Mutating a nanobody against a carboxymuconolactone decarboxylase-like protein

The target is a bacterial carboxymuconolactone decarboxylase-like domain-containing protein.

Target sequence: MTNQLTPLPEPWPKDIARLLANYPSSDGYILSLFRTFANSKRFLQKAVPNLLDRDSPLPLRMREIVILRVTANLRCAYEWGVHVAIFANAAKFTPEQIAATTRPAIDETLWAPVEARLIRSIDEICQSAALSPSARAAFEADWRVDQQLEILALCGAYHTVSFVANMAGLPPEDFVAPDIRALAPVRT

Starting nanobody, numbered sequentially rather than by an antibody scheme: QVQLVESGGGLVQAGDSLRLACAASGIEYIILTMGWFRQAPGKEREYIARISMLRNSTYYADSVKGRYTISRDNAKNTAYLQMNSLKPEDTANYYCAAEISDGFGPDGEVKRYWGQGTQVTVSS

All structures and outcomes here are computed predictions, not laboratory measurements.

1. The first mutant combines Leu54Gln and Arg55Trp in the nanobody's CDR2 loop. Leu54 rests against target Ser26 and Phe175, and Arg55 hydrogen-bonds to target Tyr29. Versus the starting design, which is the current lead, the mutant is predicted to bind far worse. The model cannot place it reliably, and either mutation could be responsible.

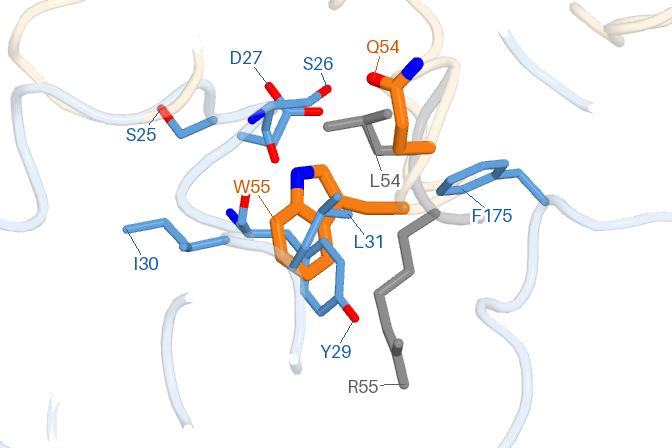
Leu54Gln and Arg55Trp overlaid on the earlier pose near target Ser26, Tyr29 and Phe175, with old side chains gray, new ones orange and target residues blue. Only one of the repeated predictions is pictured each time, with dashes for its possible hydrogen bonds; the text follows the consensus of the predictions, so the two can differ.

2. Leu54His replaces the same leucine, while Ser101Asp changes a CDR3 residue that grazes target Pro24. Under these mutations, predicted binding is far worse. Again no reliable pose emerges. Both mutants put a more polar residue at 54, which may suit target Phe175 poorly, but neither isolates that change.

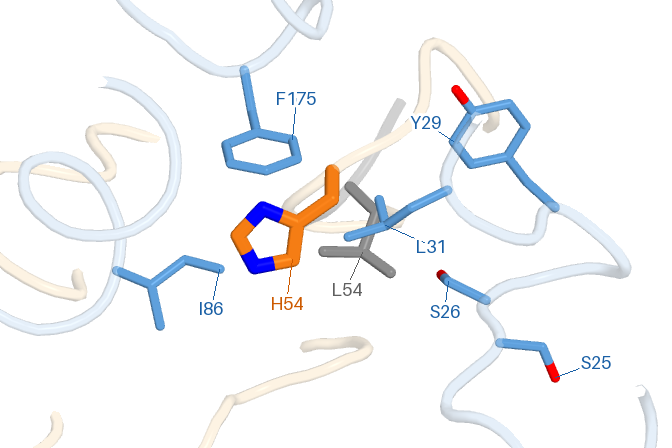
Leu54His overlaid on the earlier pose near target Ser26, Leu31 and Phe175.

3. Ser101Gln is paired with Pro106Gln in CDR3. Pro106 lies against target Tyr23 and Asn50, hydrogen-bonding to the latter through its backbone. Computationally, the mutant binds comparably to the current lead. Gln106 gives up those contacts, while Gln101 reaches target Pro24 and bonds to the backbone of target Asn22, perhaps compensating.

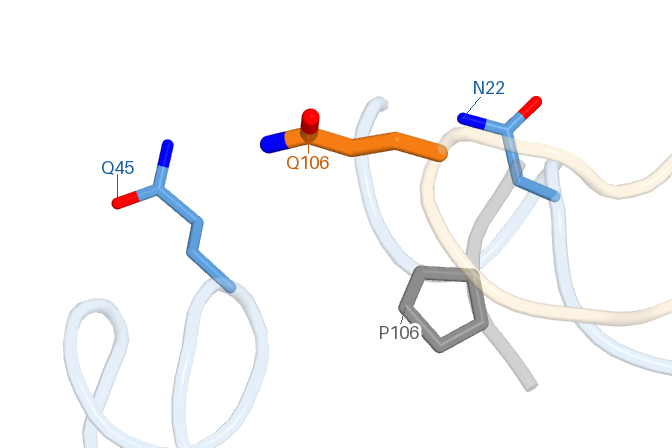
Pro106Gln near target Asn22 and Gln45, with the old binder overlaid on the new pose.

4. Arg50Gly and Ser52Phe alter CDR2, where Arg50 forms a salt bridge with target Asp27 and Ser52 hydrogen-bonds to target Ser26. Versus the current lead, the mutant is expected to bind about equally well. The bridge disappears, but Phe52 covers target Asp27 and binder Met53 gains a backbone bond to target Ser26, which may offset the loss.

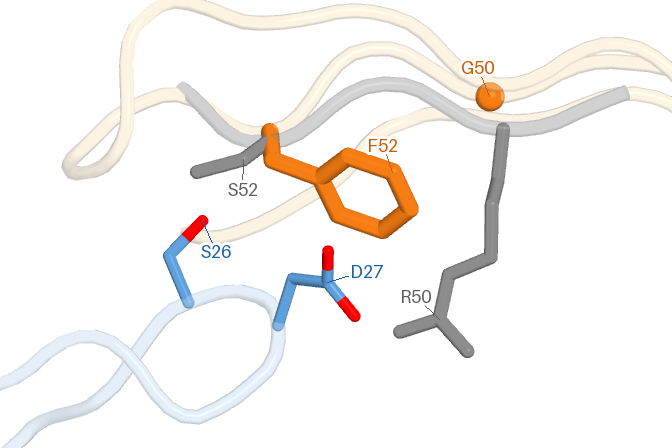
Arg50Gly and Ser52Phe beside target Ser26 and Asp27.

5. Gly105Ser adds a side chain where CDR3 skims target Asn22, Tyr23, Pro24 and Asn50. Modelled binding is essentially unaffected. Ser105 touches target Tyr23 and hydrogen-bonds to target Asn50, but binder Pro106 and Asp107 lose their backbone bonds to the target, suggesting an even trade.

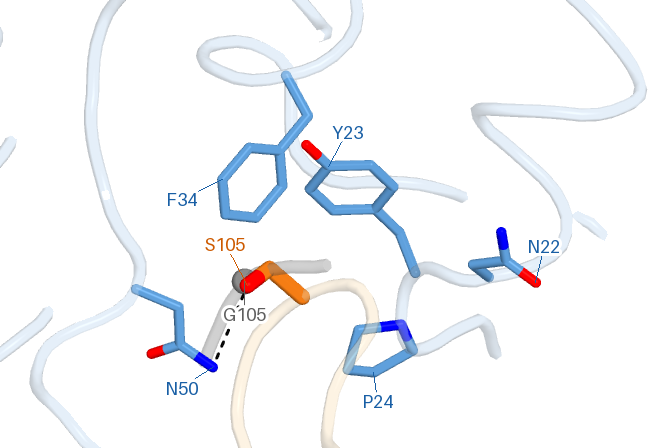
Gly105Ser beside target Tyr23 and Asn50.

6. Ser101Phe and Phe104Trp enlarge two CDR3 residues. Ser101 has little contact, whereas Phe104 sits against target Leu31, Leu52, Val82 and Ile86. The mutant's computed binding is comparable to the current lead's. Trp104 adds target Pro24 and Phe34, and Phe101 meets target Tyr23 and Pro24. This region apparently accommodates extra bulk without rewarding it.

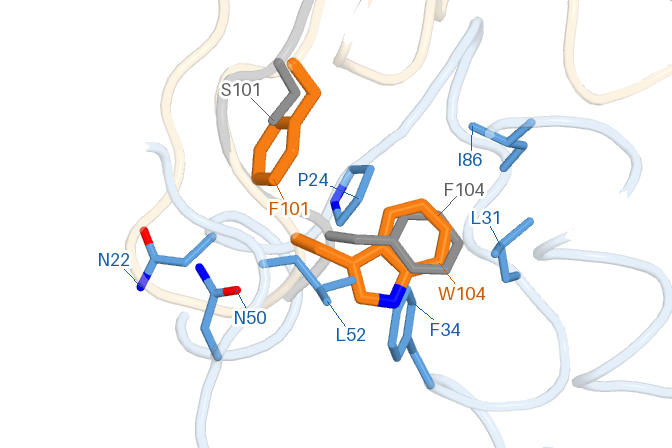
Ser101Phe and Phe104Trp near target Pro24, Leu31, Phe34 and Leu52.

7. Leu54Phe changes only the residue facing target Ser26 and Phe175. Versus the current lead, the mutant is predicted to bind better. Phe54 keeps both contacts and adds target Tyr29 and Leu31, so a broad nonpolar ring probably fills this largely hydrophobic patch more fully. This mutant becomes the current lead.

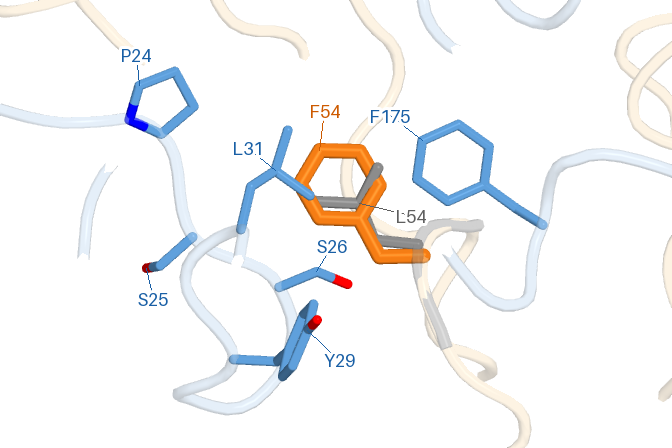
Leu54Phe among target Ser26, Tyr29, Leu31 and Phe175.

8. Arg55Met replaces the arginine lying against target Tyr29. Under this mutation, predicted binding is far worse. Met55 touches target Ser26, Tyr29 and Phe175, but binder Glu28, Tyr29 and Leu32 each lose a contact. Arginine's charged end, which can interact favorably with an aromatic ring, may help hold the nanobody in position.

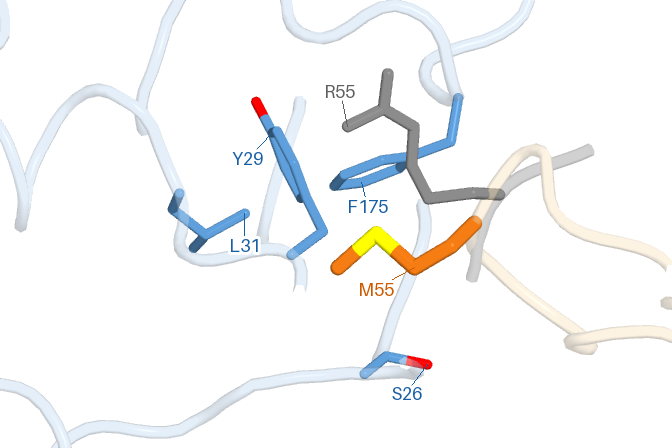
Arg55Met near target Ser26, Tyr29 and Phe175, with the old binder overlaid on the new pose.

9. Leu32Asn accompanies Gly105Trp. Leu32, in CDR1, covers target Pro24, Ser25 and Ser26 and bonds to Ser26 through its backbone; Gly105 has only glancing contacts. Computationally, the mutant binds far less favorably than the current lead. The pose shifts and Asn32 disengages, although Trp105 reaches target Tyr23, Pro24, Asn50 and Leu52. Either the lost leucine or the added bulk could explain this.

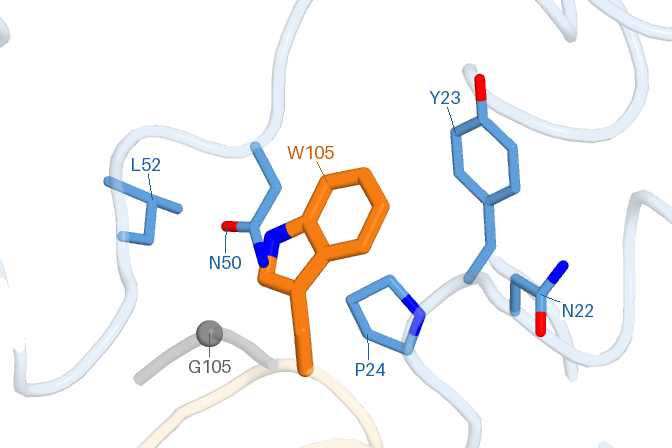
Gly105Trp near target Tyr23, Pro24, Asn50 and Leu52, with the old binder overlaid on the new pose.

10. Phe54Trp enlarges the ring touching target Ser26, Tyr29, Leu31 and Phe175, while Lys111Glu reverses a CDR3 charge with no stable target partner. Versus the current lead, the mutant is expected to bind better. Trp54 extends to target Pro24, Ser25 and Ile86, and Glu111 stays out of contact. The larger ring is the likelier cause, though the effects are not separated. Both mutations enter the current lead.

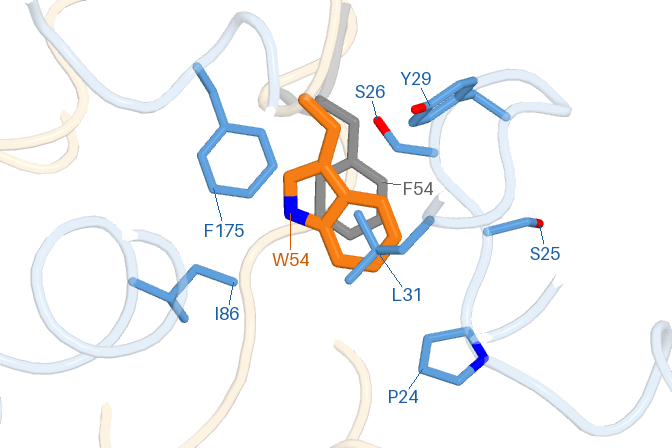
Phe54Trp among target Pro24, Ser25, Tyr29, Leu31, Ile86 and Phe175.

11. Phe104Leu and Gly105Ile change adjacent residues. Phe104 now contacts target Leu31, Phe34, Leu52, Val82, Ile86 and Phe87, while Gly105 brushes the surface around target Asn50. Under this pair, modelled binding is far worse. Leu104 retains only target Phe34 and Leu52, and Ile105 meets target Asn50 as binder Pro106 loses its packing there. Branched isoleucine may distort the loop, but the pair cannot establish this.

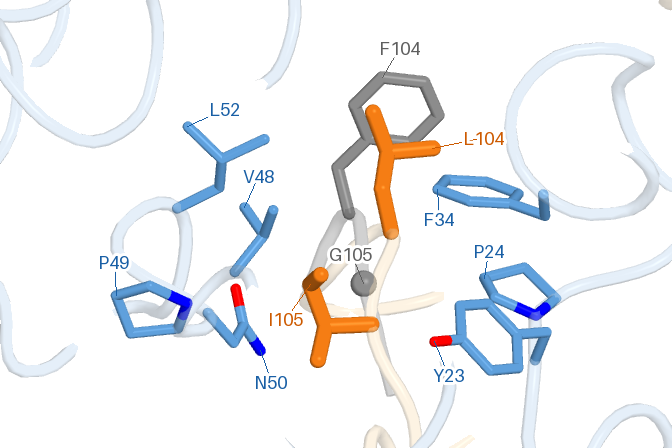
Phe104Leu and Gly105Ile near target Phe34, Asn50 and Leu52.

12. Gly105Leu replaces the same glycine, and Ile27His changes a CDR1 residue grazing target Ala90. The mutant's computed binding compares unfavorably with the current lead's. His27 remains peripheral. Leu105 touches target Tyr23, Phe34 and Asn50, and binder Pro106 again loses its packing against target Asn50, hinting that bulk at 105 displaces its neighbor.

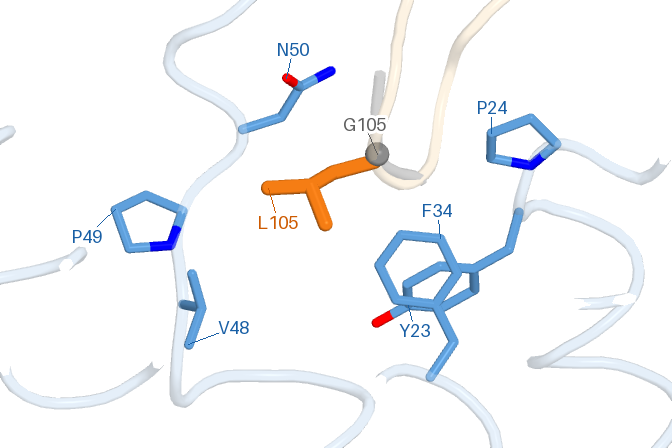
Gly105Leu near target Tyr23, Phe34 and Asn50.

13. Glu28Thr shortens a CDR1 side chain resting on target Leu60. Versus the current lead, the mutant is predicted to bind about equally well. Thr28 scarcely reaches that leucine, and binder Arg55 gains a salt bridge to target Asp174. The glutamate's contact seems either minor or replaceable.

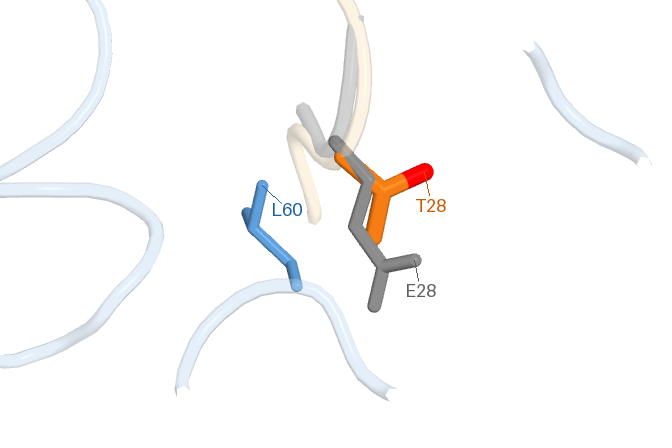
Glu28Thr beside target Leu60.

14. Leu32Phe alters the residue lying along target Ser25 and Ser26, with a backbone bond to the latter. Under this mutation, predicted binding is far worse. Phe32 has no lasting contact, and binder Ser52 and Met53 also lose contacts with target Ser26. Since asparagine disengages here too, this target loop probably requires leucine's particular shape and nonpolar surface.

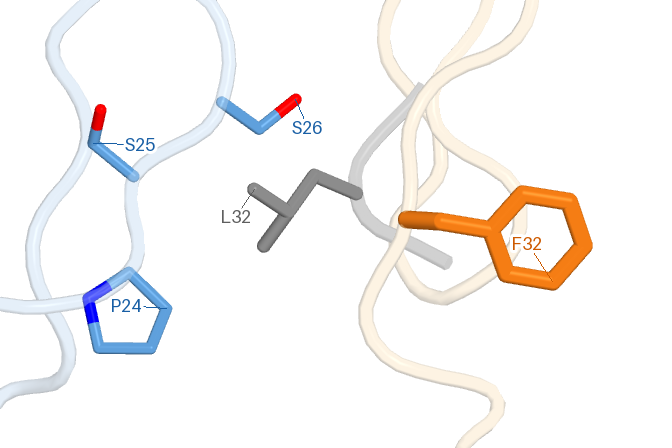
Leu32Phe beside target Pro24, Ser25 and Ser26.

15. Arg55Pro replaces the arginine against target Tyr29. Computationally, the mutant binds far less favorably than the current lead. Pro55 still touches that tyrosine, but binder Leu32 loses its packing against target Ser25 and Ser26. Proline may constrain CDR2, although the similar result with methionine points to the loss of arginine itself.

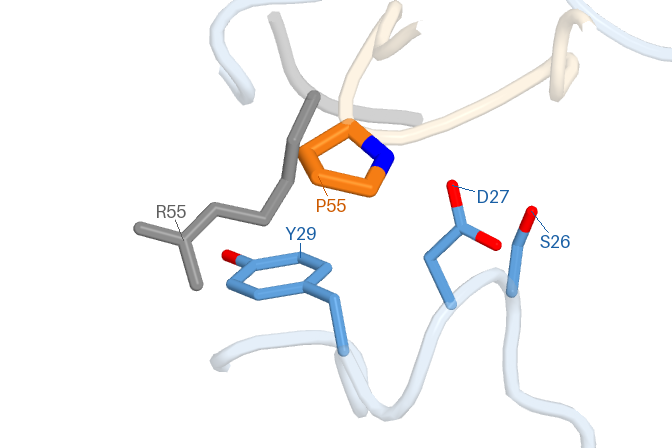
Arg55Pro near target Ser26, Asp27 and Tyr29.

16. Thr33Val changes a CDR1 residue touching target Ser26 and Asp27, and Arg112Leu changes a CDR3 residue without a consistent partner. Versus the current lead, the mutant is expected to bind about equally well. Val33 keeps both contacts and Leu112 makes none. Valine resembles threonine in shape, so the hydroxyl appears dispensable.

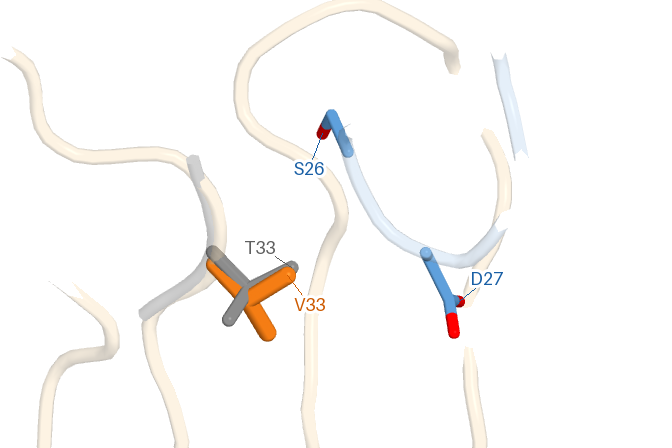
Thr33Val beside target Ser26 and Asp27.

17. Tyr29Gly and Ile30Val trim CDR1, where binder Tyr29 leans on target Arg54 and Ile30 meets target Ile86 and Phe87. Under these mutations, modelled binding is better. Val30 preserves both contacts, while Gly29 only grazes target Phe87. Binder Glu109 now forms a salt bridge with target Arg54, and binder Asp102 bonds to that arginine's backbone. Removing the tyrosine may open it to CDR3, though neither mutation is tested alone. Both enter the current lead.

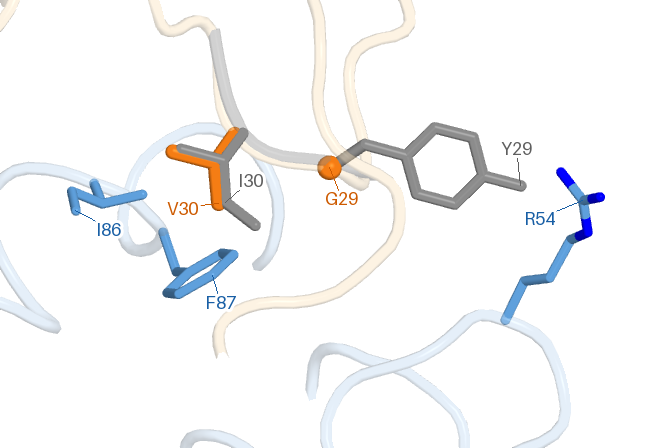
Tyr29Gly and Ile30Val near target Arg54, Ile86 and Phe87.

18. Phe104Leu returns, with Gly105 retained and CDR1 trimmed. Phe104 contacts target Leu31, Phe34, Leu52, Val82, Ile86 and Phe87. The mutant's computed binding compares favorably with the current lead's. Leu104 keeps only target Leu31, Phe34 and Phe87, but binder Leu32 regains target Pro24 and binder Asp102 adds a backbone bond to target Asn50. The smaller residue may let the loops settle better. The contrast with mutant 11 could reflect either position 105 or the altered CDR1. This mutant becomes the current lead.

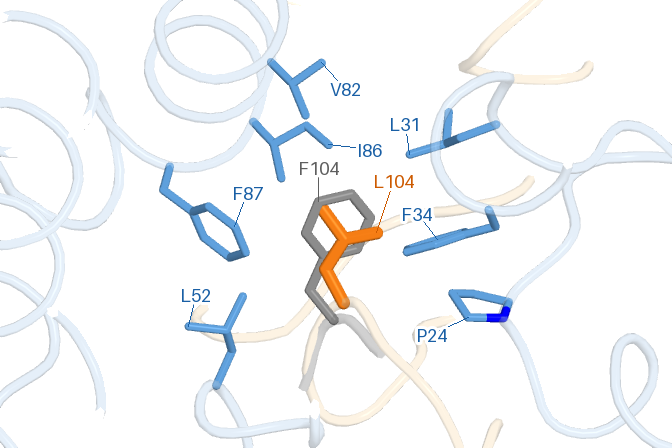
Phe104Leu among target Leu31, Phe34, Leu52 and Phe87.

Mutant 18 is the best design overall. It carries Tyr29Gly, Ile30Val, Leu54Trp, Phe104Leu and Lys111Glu, has a confidently modelled interface, and is predicted to bind far better than the starting nanobody.

Final sequence: QVQLVESGGGLVQAGDSLRLACAASGIEGVILTMGWFRQAPGKEREYIARISMWRNSTYYADSVKGRYTISRDNAKNTAYLQMNSLKPEDTANYYCAAEISDGLGPDGEVERYWGQGTQVTVSS

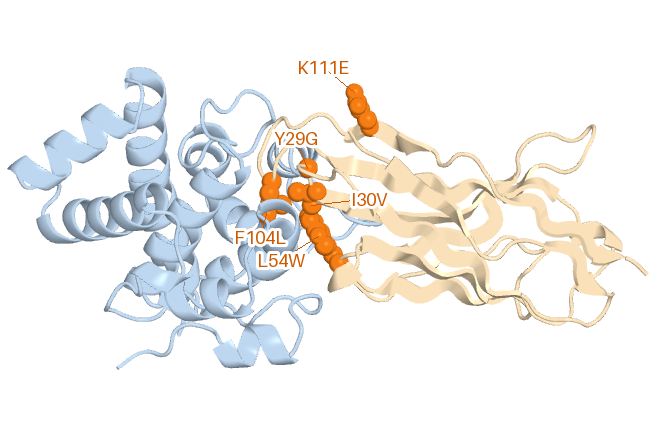
The final complex, with the target pale blue, the binder pale orange and side chains that differ from the start as orange spheres.

For this target, the predictions favor a large aromatic residue at binder position 54, spanning target Pro24 to Ser26, Tyr29, Leu31 and Phe175. They favor keeping binder Leu32 along target Pro24 to Ser26, and binder Arg55 against target Tyr29. Position 104 suits a hydrophobic residue facing target Leu31, Phe34 and Phe87, with leucine preferred in the final setting. Small residues at binder positions 29 and 30 accompany access to target Arg54, which forms a salt bridge with binder Asp102 in the final model.

The predictions argue against replacing binder Leu32 or Arg55. Less firmly, because the evidence comes from paired mutations, they disfavor polar residues at 54 and bulky ones at 105, where glycine or serine serves. Additional contacts alone are no guarantee of better predicted binding, particularly when neighboring residues lose theirs.